# Editing a nanobody against a PIN domain-containing protein

Target, a PIN domain-containing protein from Bacillota: MRILIDTNVIMDIIQRREPFFADSYQAFRKAIENDVECLISASAATDIFYILRKAFQSAQKAKDRIEQLSQLVTFADVQSVDIHTALMRSMPDFEDAVVDAVAERNGASYILTRNIKDFAGSSVPAITPTEFLKK

Starting binder, a 121-residue nanobody: QVQLVESGGGLVQAGGSLRLSCAASGYNSAFWRMGWFRQAPGKEREGVAAMISSRGITLYADSVKGRFTISRDKGKNTVYLQMDSLKPEDTATYYCAAKNLLELFGSEYQWGQGTQVTVSS

Folding the sequences together gives this model.
Amino acid sequence: MRILIDTNVIMDIIQRREPFFADSYQAFRKAIENDVECLISASAATDIFYILRKAFQSAQKAKDRIEQLSQLVTFADVQSVDIHTALMRSMPDFEDAVVDAVAERNGASYILTRNIKDFAGSSVPAITPTEFLKK
Amino acid sequence: QVQLVESGGGLVQAGGSLRLSCAASGYNSAFWRMGWFRQAPGKEREGVAAMISSRGITLYADSVKGRFTISRDKGKNTVYLQMDSLKPEDTATYYCAAKNLLELFGSEYQWGQGTQVTVSS
Repeated sequence: MRILIDTNVIMDIIQRREPFFADSYQAFRKAIENDVECLISASAATDIFYILRKAFQSAQKAKDRIEQLSQLVTFADVQSVDIHTALMRSMPDFEDAVVDAVAERNGASYILTRNIKDFAGSSVPAITPTEFLKK
Repeated sequence: QVQLVESGGGLVQAGGSLRLSCAASGYNSAFWRMGWFRQAPGKEREGVAAMISSRGITLYADSVKGRFTISRDKGKNTVYLQMDSLKPEDTATYYCAAKNLLELFGSEYQWGQGTQVTVSS
């Protein structure tokens, strides 16, 4: 099984964001322990870096976290075809439509996210960390 | 907590071989990076080889590629470093190290006690 992990779930873990940390952490742990292939959109790496660089006031600390993350997840390429696919989607947010397009092209079974409503109309079904833990 | 115990160091002639072992407990191969570092006197500790079993990833320093092989005995929870074609410049204290990769909020290496490898010319 393969899942795409939304940036917010990763940030819950990196920054210990309450009240979300426990479920996001345990969902990610469950996925890794059960040999679920975890994807993150490659474009998310620069978003994560930007957030972390500001939070840590250190480019090196931000890069260290990205490097650690890369040892557990695959950064899925974002291709021009994903942009074309996303433009055809009737989803609330274009960035989420691109995430859905990348997830679909990579054969992901779910998009792991806290924000199910953001993926209304997606091709790949969205699942919360809490729901994933019940599977 | 991970506990790491190294063995297999010693004195060997240049061109020879050694096999280092690291017995680990409290370790889950799915999300732990296991590896070997070395430190020669007066130098900084450097990474030699590492593995992450869940990703099928092995990593090697350029100076040891083709000569050193990291492997795992899944049943015994032991990590090995096979060192072939040893050179005097490989002389160092070798440390087994482990890092919990799931601790994205901040993770530090857990270290073994080290084992000495001396390669005579």

Residues are numbered sequentially along each chain, without an antibody numbering scheme. All structures and binding effects described here were computed, not measured.

The site was largely helical. From the binder's CDR3, L101, L102, L104 and F105 covered a mostly nonpolar surface that included target I13, I14, F21, Y25, F28, L69 and L72, while the loop's backbone hydrogen-bonded to target R65 and Q68. CDR1 lay against target R29, I32 and E33, and CDR2 reached target S70 through T74. Each round edited the current lead, initially the starting binder.

## Round 1: R55I + F105E

Against the current lead, the R55I + F105E variant lost heavily on predicted affinity. Binder R55, in CDR2, had hydrogen-bonded to target T74 and the backbone of S70 and V73, which an isoleucine side chain cannot do. In CDR3, glutamate replaced a ring that had rested on target R16 and F21. No reliable pose emerged, so either edit could have been responsible.

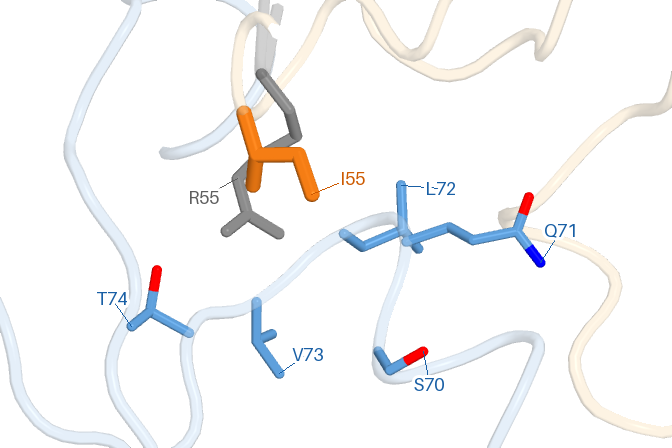
R55I near target S70 through T74, with the old side chain in gray, the new one in orange and target residues in blue. The close-ups each come from a single predicted structure, whose polar contacts are dashed; a bond that most other predictions lack is treated as absent in the text.

## Round 2: I52V + L104K

I52V + L104K was predicted to make the nanobody bind far worse. Valine shortened a CDR2 side chain that had leaned on target Q71. Lysine put a charge where CDR3's L104 had nestled among target I13, I14, Q68 and L69. Burying that charge was plausibly costly, but the variant could not be placed with confidence.

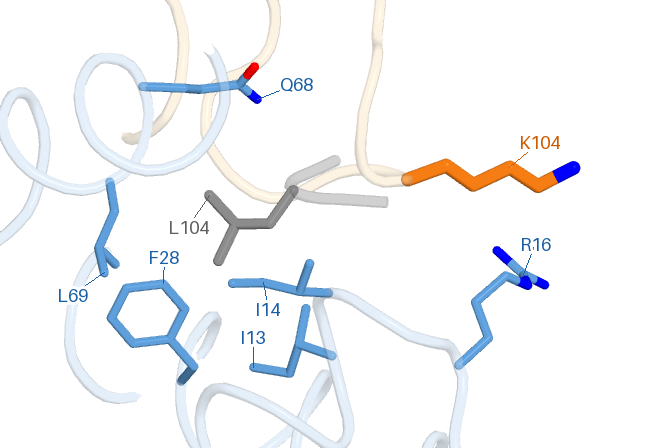
L104K laid onto the current lead's pose, near target I13, I14, F28 and L69.

## Round 3: R55F + G106I

When R55F + G106I was modeled, the complex was strongly destabilized. Phenylalanine lacked the hydrogen-bond donors of binder R55. CDR3's G106 had only grazed target R65, but glycine permits backbone shapes that isoleucine resists. Without a dependable pose, both explanations remained conjecture.

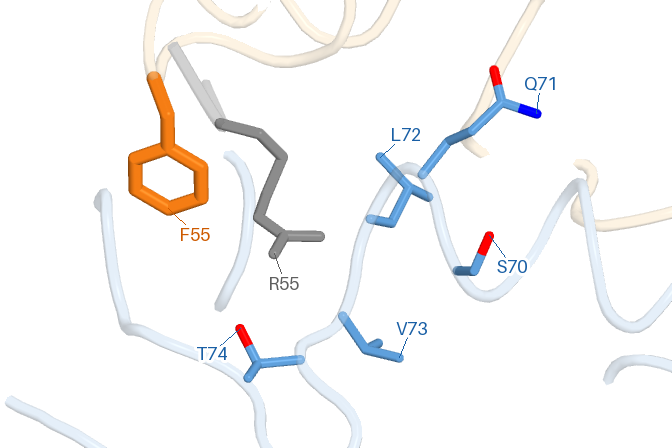
R55F laid onto the current lead's pose, near target S70 through T74.

## Round 4: I52D + L102Y

I52D + L102Y made for a much worse predicted binder. Aspartate replaced the nonpolar contact with target Q71 by a charged group. CDR3's L102 had fitted between target Y25, F28, R29 and L72, where tyrosine may have been too bulky. Again, the binding arrangement was too uncertain to inspect.

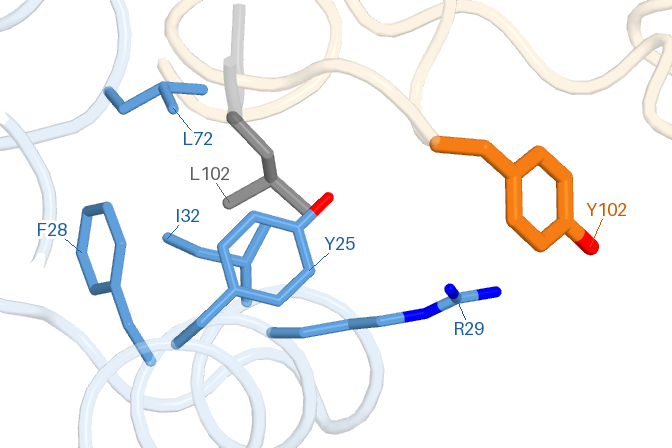
L102Y laid onto the current lead's pose, near target Y25, F28, R29 and L72.

## Round 5: W32Y + F105Y

The W32Y + F105Y variant beat the current lead on predicted affinity. Binder Y105 kept the packing on target R16 and F21 and the backbone hydrogen bond to R65, and also reached I14 and Y25. Position 32, in CDR1, made no lasting target contact with either ring. Broader packing at 105 was a plausible cause, although the edits were not separated. Both were carried forward.

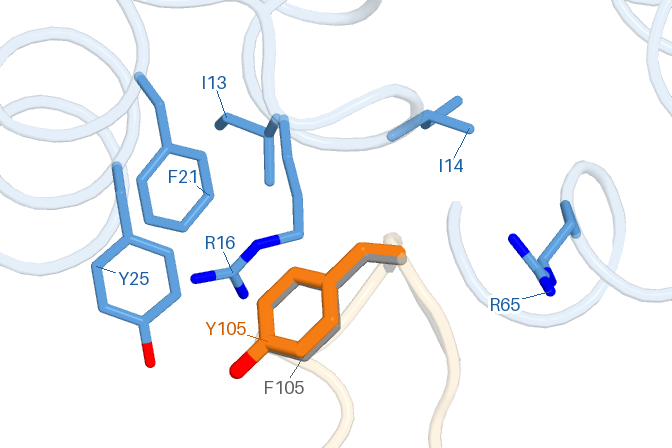
F105Y beside target I14, R16, F21, Y25 and R65.

## Round 6: S29Y + A30K

Adding S29Y + A30K was predicted to make the nanobody bind better. In CDR1, A30 had only brushed the target. The longer, positive K30 formed a salt bridge with target D35, lay against E33 and hydrogen-bonded to its backbone. Binder F31 also gained contact with target L72, while position 29 still had no steady partner. Charge pairing probably helped, though an indirect effect of Y29 remained possible. This variant became the current lead.

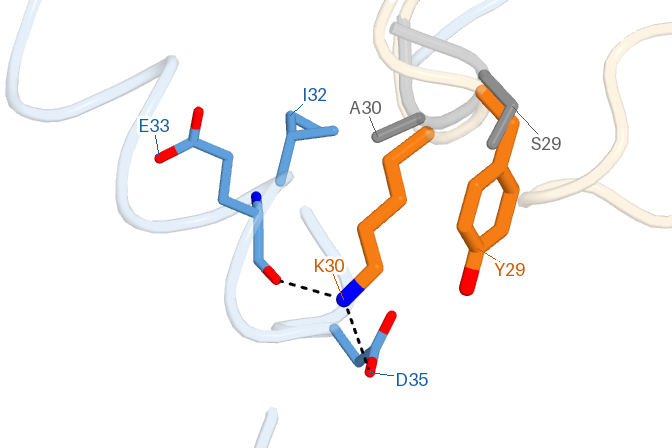
A30K and S29Y, with target I32, E33 and D35.

## Round 7: F31S + E103A

With F31S + E103A, the modeled complex was about as stable as before. Binder F31 had covered target R29, I32, E33 and L72. Serine instead hydrogen-bonded to E33, and binder L102 picked up I32, perhaps offsetting the lost ring. CDR3's position 103 bonded to target Q68 through its backbone, which alanine preserved. Neither edit was kept.

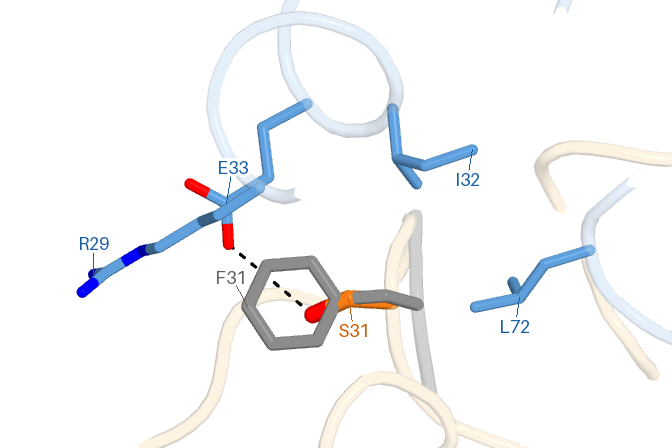
F31S beside target R29, I32, E33 and L72.

## Round 8: R55I + S107H

R55I + S107H gave a far weaker binder in the prediction. In the current lead, R55 lay along target L72 and V73 and hydrogen-bonded to their backbone and to T74. Isoleucine merely rested on Q71, and a new bond from binder S54 to that residue's backbone apparently did not compensate. In CDR3, H107 lost serine's faint contact with target Q68.

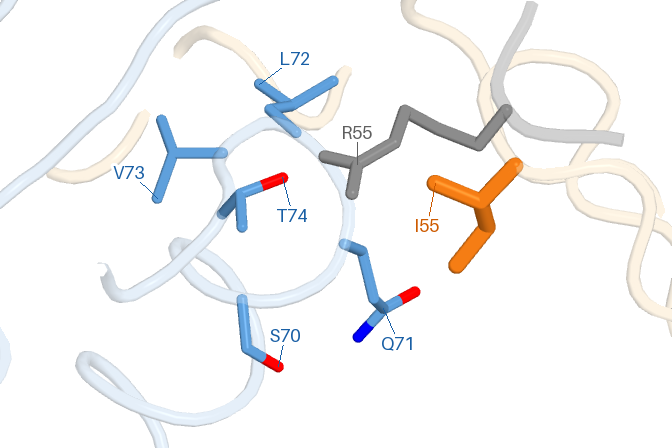
R55I beside target S70 through T74.

## Round 9: R55P + Y105V

The R55P + Y105V variant fell far behind the current lead on predicted affinity. Proline surrendered arginine's hydrogen bonds and scarcely reached target Q71. Binder Y105, whose steady packing partners in this lead were target R16 and F21, became a valine that packed only against R16, though the backbone bond to R65 survived. Both losses may have contributed.

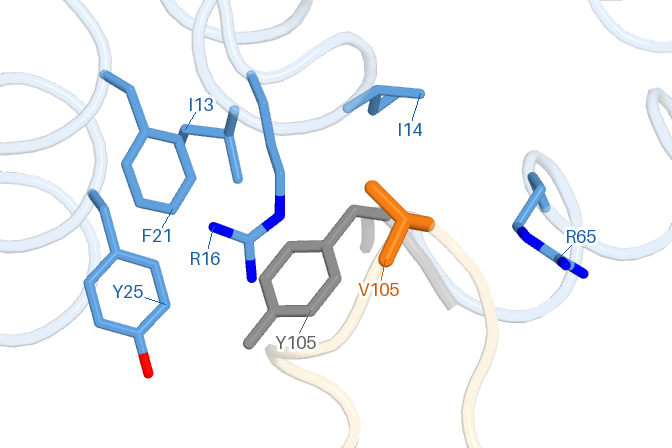
Y105V near target R16, F21 and R65.

## Round 10: I52Y + S107Y

I52Y + S107Y was expected to weaken binding greatly. Yet both tyrosines added hydrogen bonds, Y52 to target E67 and Y107 to target R65. Meanwhile, binder R33 exchanged its bond to target Q71 for a salt bridge with E67, and binder F31 and R55 each lost a contact with target L72. The larger rings may have disturbed the existing fit.

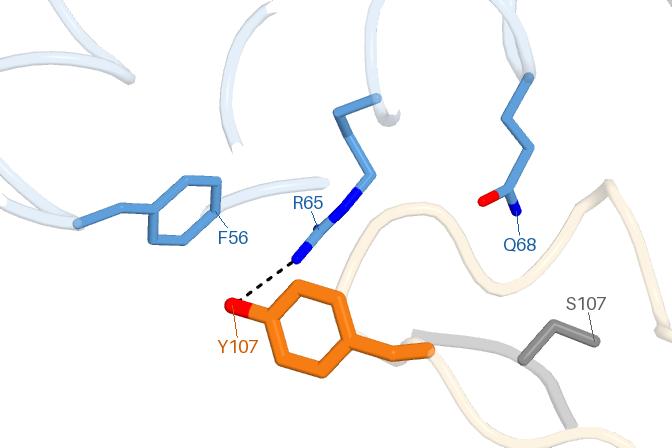
S107Y near target F56, R65 and Q68.

## Round 11: F31E + Y105M

Modeling F31E + Y105M left the complex much less stable. Binder E31 formed a salt bridge with target R29 but sat close to the like-charged E33 and gave up packing on I32 and L72. M105 left target R16 and F21 for I14 and F56. Charge repulsion and the missing ring at 105 were both plausible causes.

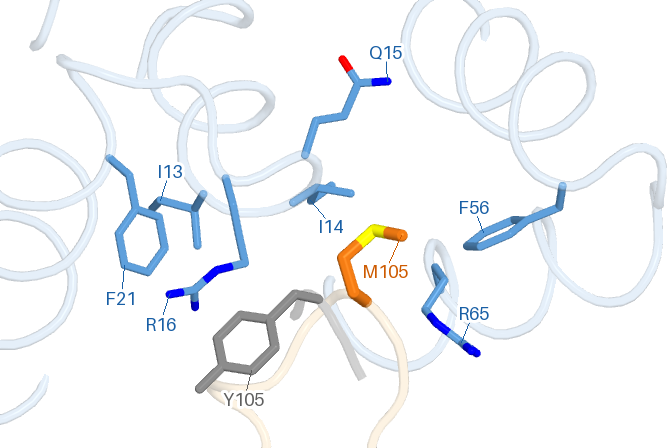
Y105M near target I14, R16, F21 and F56.

## Round 12: R55E + S107N

R55E + S107N made for a worse predicted binder. Glutamate, unable to donate hydrogen bonds to backbone carbonyls, held no steady target contact at position 55. Binder N107 only skimmed target Q68, as serine had, which pointed to the lost arginine as the likelier cause.

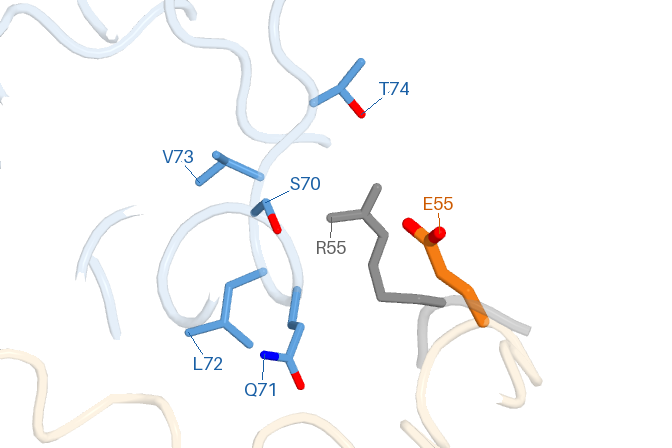
R55E near target S70 through T74.

## Round 13: I52R + N100W

Against the current lead, the I52R + N100W variant lost on predicted affinity. Binder R52 hardly met target Q71, and W100, in CDR3, only grazed Q68 despite its size. Binder S53 gained hydrogen bonds to target Q71, but K30 lost its hold on target E33 and F31 left R29. The cost may have come partly from this loosening of CDR1.

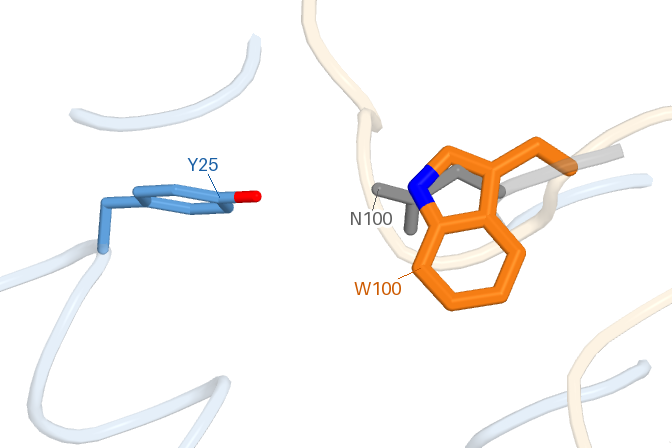
N100W near target Y25.

## Round 14: E103L + Y105W

E103L + Y105W was predicted to leave binding essentially unchanged. Binder L103 retained the backbone bond to target Q68. W105 kept tyrosine's contacts and added target I13 and Y25, while binder L104 lost its packing on Q68. A larger ring thus seemed to fit without a net benefit, and the current lead stood.

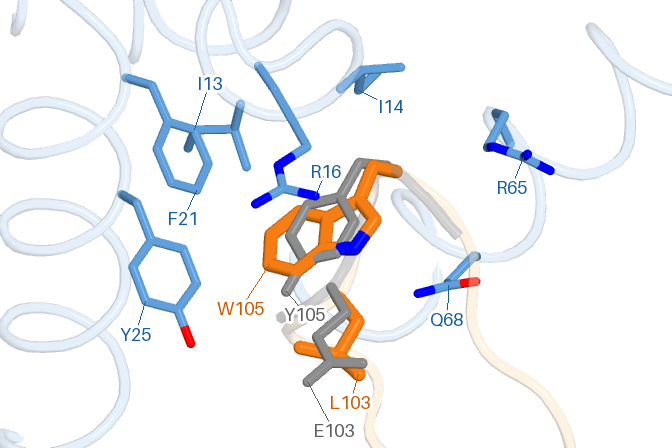
Y105W and E103L, with target I13, R16, F21, Y25, R65 and Q68.

## Round 15: F31D + N100D

When F31D + N100D was modeled, the complex was sharply destabilized. Binder D100 gained a salt bridge with target R29, but D31 made only glancing contacts where phenylalanine had packed. Binder R33 lost its bond to target Q71, and R55 let go of target V73. Since serine had been tolerated at 31, a negative charge near target E33 was a likelier problem than the missing ring alone.

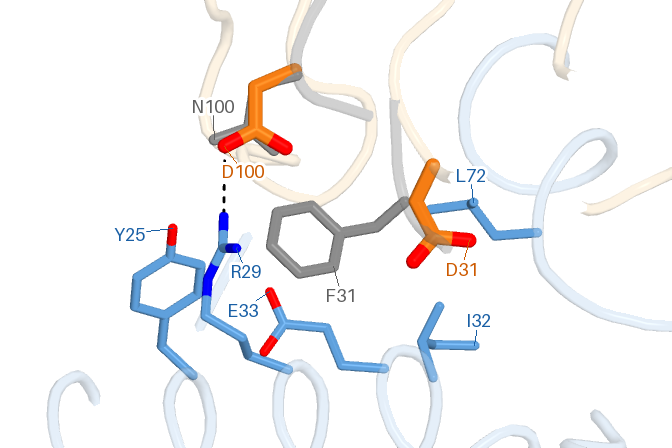
F31D and N100D, with target Y25, R29, I32, E33 and L72.

## What this target wants from a binder

The best design came from round 6 and carried S29Y + A30K + W32Y + F105Y. It was predicted to bind far better than the starting nanobody, with moderate confidence in its interface.

Final binder: QVQLVESGGGLVQAGGSLRLSCAASGYNYKFYRMGWFRQAPGKEREGVAAMISSRGITLYADSVKGRFTISRDKGKNTVYLQMDSLKPEDTATYYCAAKNLLELYGSEYQWGQGTQVTVSS

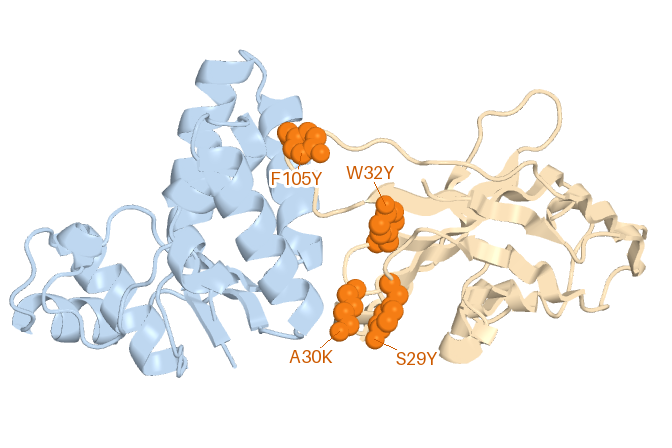
The final complex, with the target in pale blue, the binder in pale orange and the side chains that differ from the start as orange spheres.

Because edits came in pairs, preferences at single positions are inferences. In CDR3, the predictions favor leucines at 101, 102 and 104 against the target's nonpolar surface, and an aromatic ring at 105 against target R16 and F21. Position 103 bonds through its backbone and tolerated both alanine and leucine.

Around that core, they favor binder K30 beside target E33 and D35, binder R33 and I52 against target Q71, and binder R55 bonding along target L72 through T74. Every variant that replaced I52 or R55 was predicted to bind worse. Position 31 accepted phenylalanine or serine.

The predictions argue against acidic residues at 31, lysine at 104, nonaromatic residues at 105 and added bulk at 102, 106 or 107. New hydrogen bonds and salt bridges brought no predicted gain in variants that also gave up the established contacts of R33, R55 or K30.